A nanobody against an ABM domain-containing protein from Purpureocillium

The starting design is a 114-residue nanobody that rests its CDR2 against helix, strand and loop residues of the target, an ABM domain-containing protein from Purpureocillium. All structures here are computer models, and all effects on binding are predicted from them rather than measured.

Target sequence: MTLTTKRGLSVHISLFIAPENVSRFFEAFKPVYEKTLAEPECLFIEAYLASDDPGHIRLVENWDASVEFLKARSGREEFKDYFAFIETLFVKPRRIEVFNRLDGFYAARE

Starting design: QVQLVESGGGLVQAEGSLRLSCLVSGDSISPNAIGWYRQAPGKQREFVARIDILDLKDYADSVRGRFTISKDNSKKTLYLQMGSLQPEDTAVYYCRLESKRDYWGQGTQVTVSS

Modelled complex:
């Protein structure tokens, strides 16, 4: 059995924000979430709060795209104000990890 | 094997500017992040700025708006443009490359006189 990685990428993001600012983050995030969901390369997007840290936000995004596509996307003018704003909310640097999605290990129910 | 060499430090008057460079040499690695940290005498090493795997930039609040991180992939060099320098910015500045393991440079001294 050969593992293949042709399903694209998964981007796992942790944001660390003072709990009183989490609602401000999500207000800014909502329009970005809608734009992201409308992109055909975006296969999945979900947001989470850590169960034991109300200021720790996790985003998981699956993309039919390359790292180079995602780098270019992060630089688009339409996201510049969003990134500048949310960076003022961070209490420590965001953490981003990128993974290759594996064939054969995915299932979701409706 | 990766090596990091910082340069560009020195003595500068308050409100002055300085540009630090970090030359990355060795094996070609796709890092999770590359950035700058600093350590003042008697203090813990602290975060200054970084560029992550998606080319997003992060800055410490104490330097936001005054410092700019950038990189030139063709020259394998990371830069830190430091403006509006204050005596509190006096420190040894270190380049850090984050991958499966952390790589650190030897540091370059920045001294800001009042």
């Amino acid at each position: 059995m050969t593992l293949t990685t042709k399903r694209g990428l998964s981007v796992h993001i942790s944001l660390f924000i003072a709990p009183e600012n989490v609602s401000r983050f999500f207000e800014a995030f909502k329009p970005v979430y809608e734009k992201t969901l409308a992109e055909p390369e975006c296969l999945f997007i979900e947001a989470y709060l850590a169960s034991d840290d109300p200021g720790h936000i996790r985003l998981v995004e699956n993309w039919d795209a390359s790292v180079e596509f995602l780098k270019a996307r992060s630089g688009r003018e339409e996201f510049k104000d969003y990134f500048a704003f949310i960076e003022t909310l961070f209490v420590k640097p965001r953490r981003i990890e990128v993974f290759n999605r594996l064939d054969g290990f995915y299932a979701a129910r409706e | 094997q990766v090596q990091l060499v910082e340069s560009g430090g020195g003595l500068v008057q308050a409100e002055g500017s300085l540009r630090l460079s970090c030359l990355v040499s060795g094996d070609s690695i796709s890092p999770n992040a590359i950035g700058w940290y600093r350590q003042a005498p008697g203090k813990q090493r602290e975060f200054v700025a970084r560029i992550d795997i998606l080319d997003l930039k992060d800055y410490a609040d104490s330097v936001r708006g005054r410092f700019t991180i950038s990189k030139d992939n063709s020259k394998k060099t990371l830069y830190l443009q430091m403006g509006s320098l204050q005596p509190e910015d006096t420190a040894v500045y270190y380049c850090r490359l984050e991958s499966k393991r952390d790589y650190w440079g030897q540091g370059t001294q920045v001294t800001v006189s009042s």

Numbering runs sequentially along each chain and follows no antibody scheme. Binder Asp52, Ile53 and Leu54 gather around target Ile96, while binder Leu56 reaches target Phe83. Binder Phe47 lies against target Pro93, and binder Arg50 and Lys57 hydrogen-bond to the neighbouring Arg94. Each design below is made from the current lead, the best design so far, and compared with it.

1. The first design combines I53F, L54I and D58N. Binder Ile53 touches target Ile96 and Val98, Leu54 touches target Leu70 and Ile96, and Asp58 forms a salt bridge with target Arg94. If we introduce all three, the prediction is much looser binding. No reliable pose emerges, so contacts cannot explain the loss or assign it to one substitution.

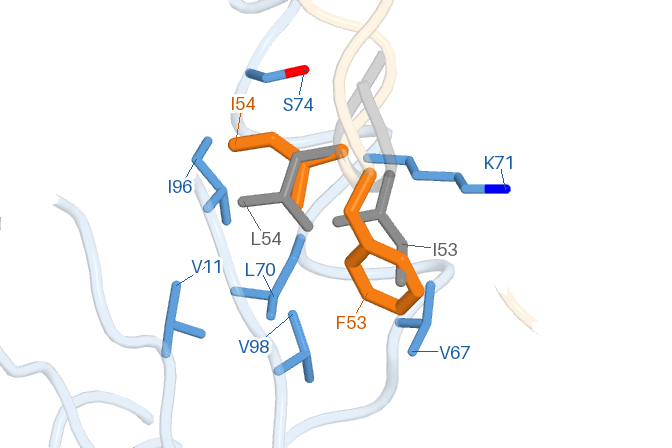
L54I and I53F, with old side chains in gray, new ones in orange, and target residues including Leu70, Ile96 and Val98 in blue. In every panel, a dashed line is a polar contact in that particular model; the discussion ignores those that don't recur across predictions.

2. D55V replaces a CDR2 aspartate that rests against Lys71 in a target helix. With valine installed, the nanobody is predicted to be a roughly equivalent binder, and the starting design remains the current lead. Val55 keeps the contact, suggesting that a negative charge is dispensable here. Binder Arg64 gains a salt bridge with target Glu87, and the binder's own Lys71 no longer lies near target Lys71, without evident net benefit.

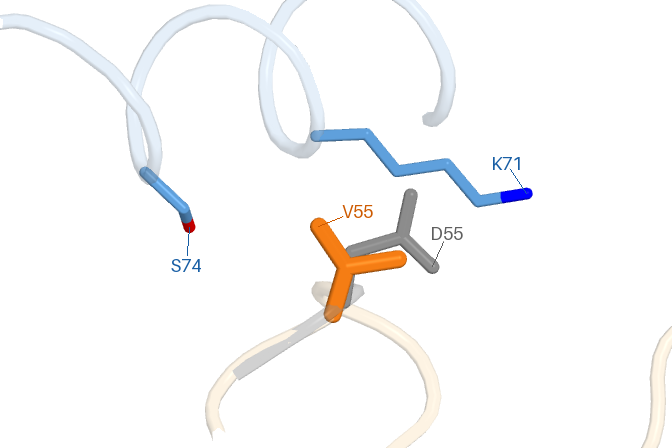
D55V beside target Lys71 and Ser74.

3. I53V shortens the CDR2 side chain lying on target strand residues Ile96 and Val98. The substitution is computed to be about binding-neutral and is not kept. Val53 reaches both partners, so a smaller β-branched hydrophobic residue appears sufficient to cover this patch.

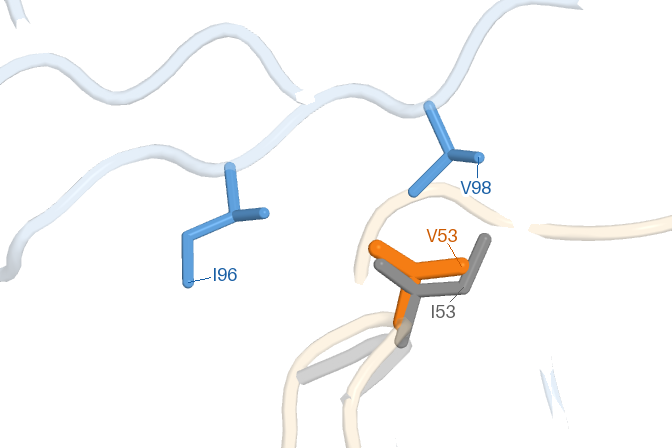
I53V beside target Ile96 and Val98.

4. I53M puts a longer, unbranched side chain in place of the same isoleucine over target Ile96 and Val98. When it is introduced, the modelled complex is weaker. Met53 touches Val98 but not Ile96, and binder Lys57 loses its backbone hydrogen bond to target Arg94, although binder Arg64 pairs with target Glu87. Flexible methionine probably seats the loop against the strand less well than compact isoleucine or valine.

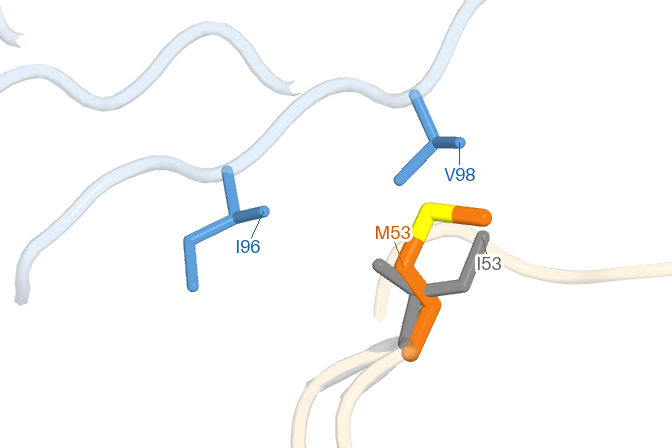
I53M beside target Ile96 and Val98.

5. L54K changes the CDR2 leucine that contacts target Leu70 and Ile96 and hydrogen-bonds through its backbone to target Ser74. If we introduce lysine, we can expect far looser binding. The variant cannot be placed with confidence. A plausible cause is the cost of taking a charged group out of water and setting it between nonpolar side chains.

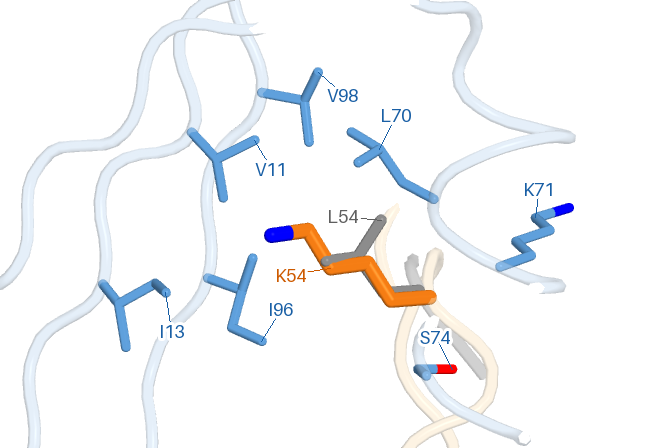
L54K laid onto the earlier design's pose, among target residues including Leu70, Ser74 and Ile96.

6. I53T, L54F and L56R alter the hydrophobic residues of CDR2 together. Binder Ile53 and Leu54 share target Ile96, while Leu56 lies against target Ser74, Phe83 and Arg94. With these installed, the design is predicted to be a greatly inferior binder, and its position on the target is uncertain. Added polarity at 53, bulk at 54 or positive charge near target Arg94 could each contribute.

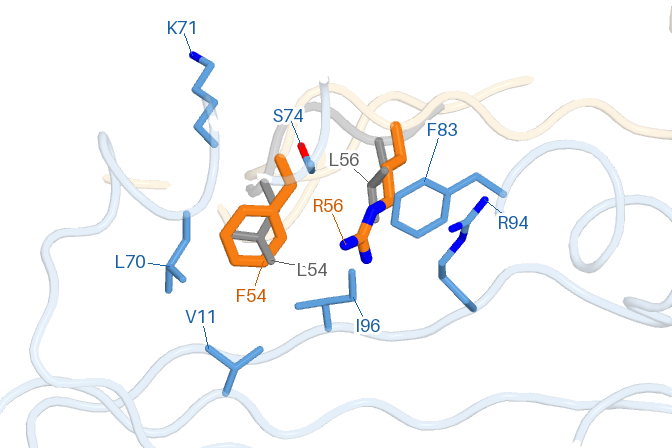
L54F and L56R with target residues including Leu70, Phe83, Arg94 and Ile96.

7. L54V exchanges the leucine between target Leu70 and Ile96 for a smaller hydrophobic residue. The substitution is a large predicted loss for binding. There is no dependable pose to inspect, but nonpolar character alone seems insufficient here. Valine is shorter and branches closer to the backbone, so it may fail to span the gap between target helix and strand.

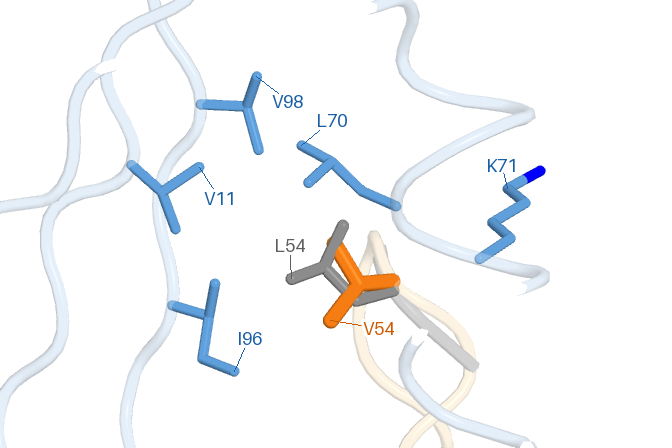
L54V with target Val11, Leu70, Lys71, Ile96 and Val98.

8. D55G removes the binder side chain that leans on target Lys71. When glycine is introduced, the complex is predicted to be weaker. Gly55 makes no persistent target contact, and the separation of binder Lys71 from target Lys71 does not compensate. Since valine is tolerated, the likely cause is lost packing or a more flexible loop rather than lost charge.

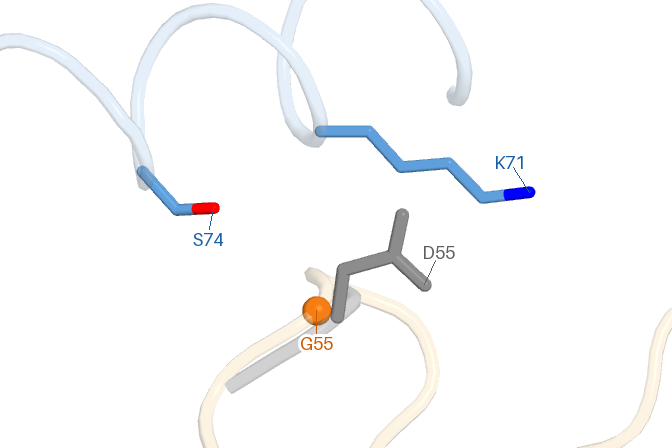
D55G beside target Lys71 and Ser74.

9. D58S replaces a CDR2 aspartate that touches target Pro93 and pairs with target Arg94, but also sits near the like-charged target Glu87. If we introduce serine, the prediction is tighter binding, and this design becomes the current lead. Ser58 only grazes those residues, while target Glu87 gains a backbone hydrogen bond from binder Tyr59 and a salt bridge with binder Arg64. Relief of repulsion probably outweighs the lost pairing with Arg94. The Arg64 bridge alone is an unlikely explanation, as it also appears in designs 2 and 4.

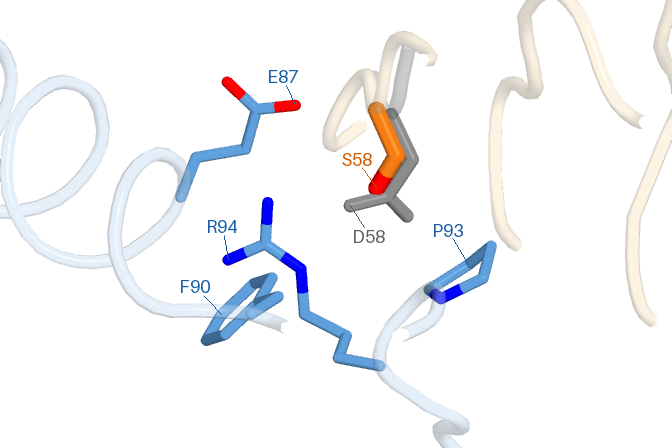
D58S with target Glu87, Phe90, Pro93 and Arg94.

10. L54P is made with Ser58 carried forward. In the current lead, Leu54 contacts target Ile96 and retains its backbone hydrogen bond to target Ser74. With proline installed, the nanobody is expected to be a far poorer binder, and no trustworthy pose is found. Proline restricts the backbone and lacks both an amide hydrogen and leucine's reach, any of which could disturb this site.

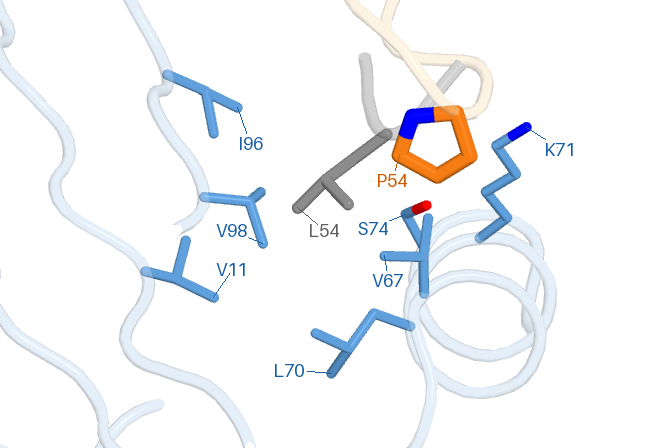
L54P laid onto the earlier design's pose, among target residues including Leu70, Ser74 and Ile96.

11. R50K, L54R and D55S come together. Binder Arg50 touches target Pro93 and hydrogen-bonds to the backbone of target Arg94, while Leu54 and Asp55 contact target Ile96 and Lys71, respectively. The combination is a large computed loss for binding and yields no reliable placement. Arginine at 54 is a reasonable suspect given the result with lysine, but its effect is not isolated.

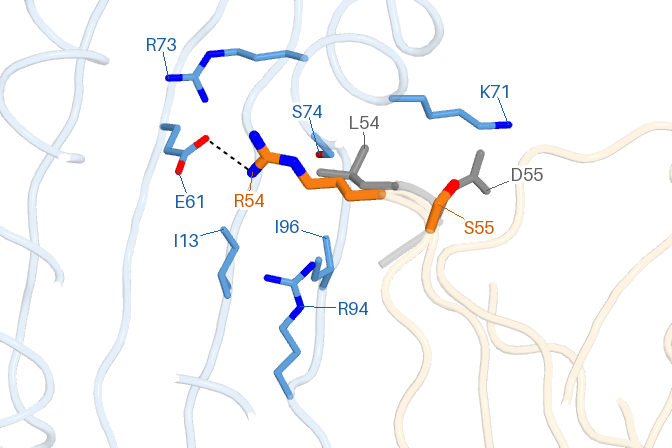
L54R and D55S with target residues including Lys71, Ser74, Arg94 and Ile96.

12. This design carries D52I, I53V and Y59R. Binder Asp52 and Ile53 both meet target Ile96, and Tyr59 makes a backbone hydrogen bond to target Glu87. When these are introduced, the predicted complex is much weaker, and its geometry is unresolved. I53V alone is tolerated in the starting design, which points toward D52I, Y59R or the combination without distinguishing among them.

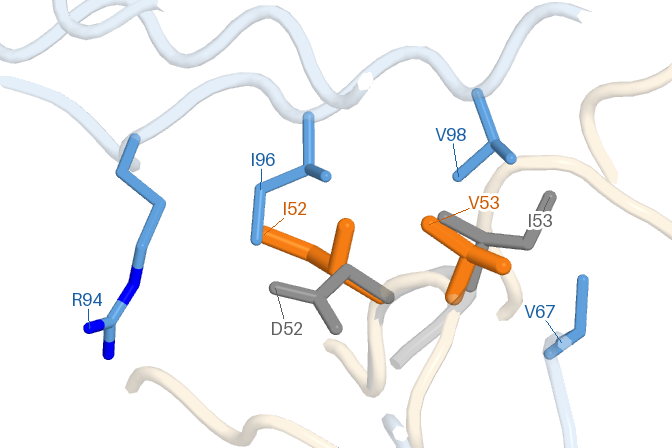
I53V and D52I laid onto the earlier design's pose, with target Val67, Arg94, Ile96 and Val98.

13. R50D, L56I and S58N all lie around target Arg94. Binder Arg50 bonds to its backbone, Leu56 rests against it and Ser58 brushes it. If we introduce the three together, modelled binding is far looser. Asp50 has no stable contact, and Ile56 keeps target Ser74 and Phe83 but loses Arg94. Although Asn58 hydrogen-bonds to Arg94 and binder Leu54 reaches target Val98, the backbone hydrogen bonds of binder Lys57 and Tyr59 disappear. Disruption of this polar network probably explains the loss, though no single substitution can be blamed.

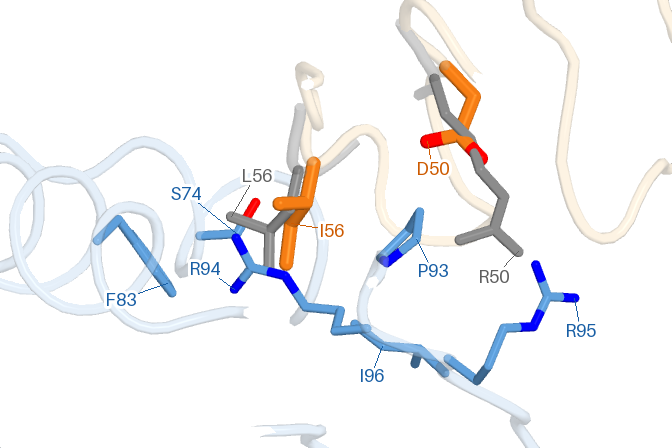
L56I and R50D with target residues including Ser74, Phe83, Pro93 and Arg94.

14. L54D, D55N and Y59F change the binder residues that meet target Ile96, Lys71 and Glu87, respectively. With these installed, the design is computed to be a much inferior binder. No convincing pose is available to show why. Aspartate would be costly to bury in leucine's nonpolar site, but the other substitutions may also matter.

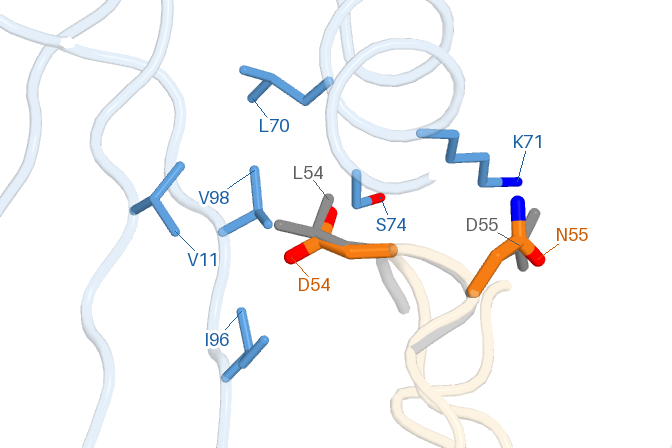
L54D and D55N laid onto the earlier design's pose, among target residues including Leu70, Lys71 and Ile96.

15. K100R exchanges one positive side chain for another in CDR3, where Lys100 has no lasting contact with the target. The substitution is predicted to be essentially binding-neutral and is not kept. Arg100 also finds no steady partner, consistent with a position outside the interface.

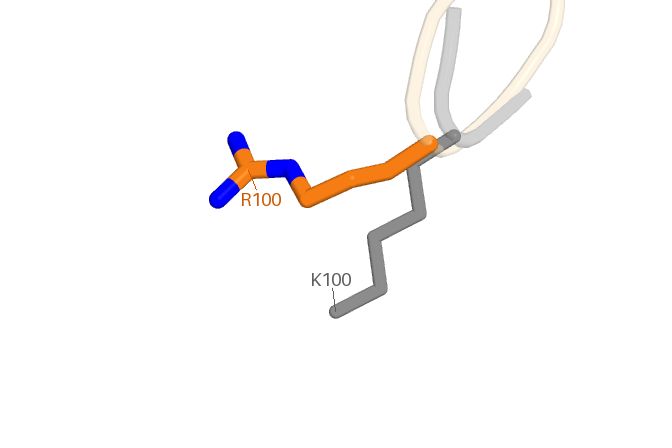
K100R, with no target residue near enough to be drawn.

16. R50Q, D55V and K57I replace three charged CDR2 residues. Binder Arg50 contacts target Pro93 and the Arg94 backbone, Asp55 touches target Lys71, and Lys57 makes a backbone hydrogen bond to target Arg94. When they are introduced, the modelled complex is tighter, and this design becomes the current lead. Gln50, Val55 and Ile57 preserve those contacts, while binder Leu54 regains target Leu70 and binder Ser58 settles against target Pro93. Less positive charge near target Arg94 and Arg95 may help, as may isoleucine's preference for an extended backbone. The credit belongs to the set, since only D55V is tested alone, with little effect in the starting design.

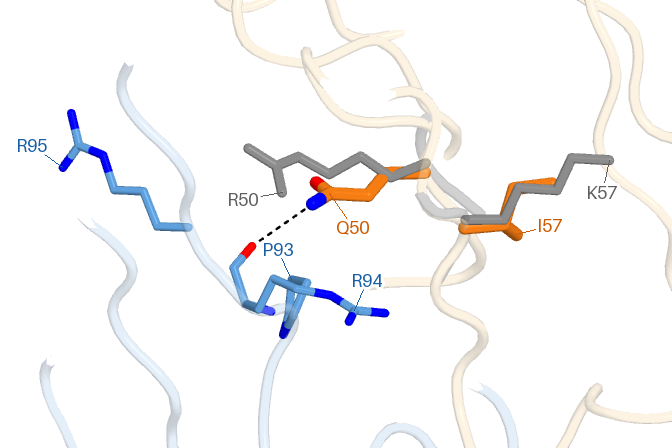
R50Q and K57I with target Pro93, Arg94 and Arg95.

17. K100R is now applied to the new lead, in which binder Lys100 still lacks a steady target contact. If we introduce it here, predicted binding holds about steady, and the current lead is unchanged. Arg100 again stays unengaged, suggesting that the CDR2 substitutions give this position no new role.

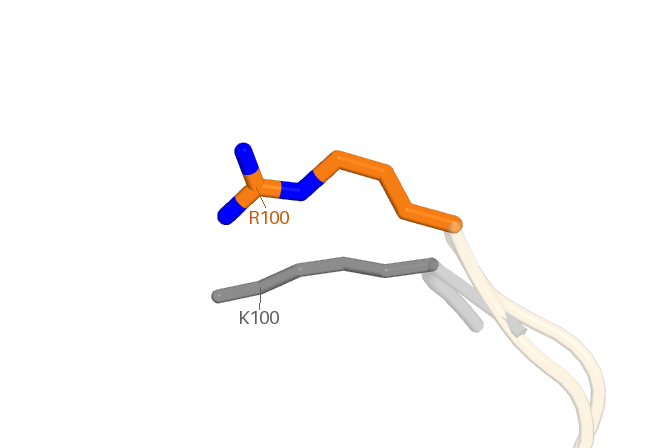
K100R in the binder, with no target residue within drawing distance.

The best design overall is design 16, which carries R50Q, D55V, K57I and D58S. It is predicted to bind far better than the starting design, and its interface is modelled with confidence.

Final design: QVQLVESGGGLVQAEGSLRLSCLVSGDSISPNAIGWYRQAPGKQREFVAQIDILVLISYADSVRGRFTISKDNSKKTLYLQMGSLQPEDTAVYYCRLESKRDYWGQGTQVTVSS

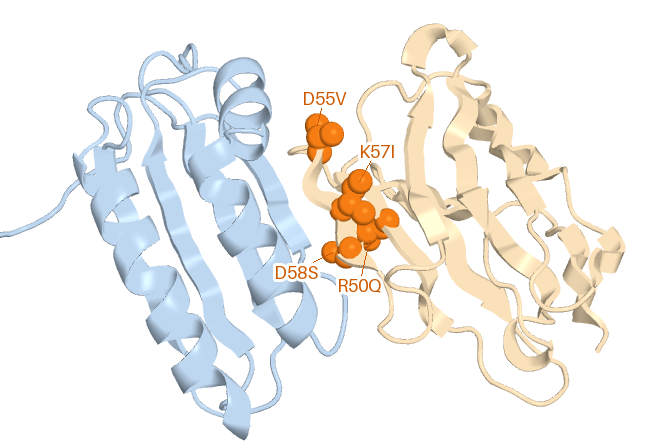
The whole final complex, with the target in pale blue, the binder in pale orange and side chains that differ from the start as orange spheres.

Against this target, the predictions favor a CDR2 with a closely fitted hydrophobic centre. Binder position 54 is best left as leucine, spanning target Leu70 and Ile96, since every design that replaces it fares far worse. Position 53 suits isoleucine or valine over target Ile96 and Val98. Position 55 accepts aspartate or valine against target Lys71. Leucine at 56 covers target Ser74, Phe83 and Arg94, although its replacements are tested only in combinations.

Around this centre, the predictions favor uncharged residues that preserve the hydrogen bonds to target Arg94 and Glu87: glutamine at 50 and isoleucine at 57, supported as part of a set, and a small serine at 58. In the final model, salt bridges join binder Asp52 to target Arg94, binder Arg64 to target Glu87, and binder Glu98 to target Arg95, while binder Phe47 rests on target Pro93. The predictions argue against a charged, shortened or proline residue at 54, methionine at 53, glycine at 55, and a negative charge at 58 beside target Glu87.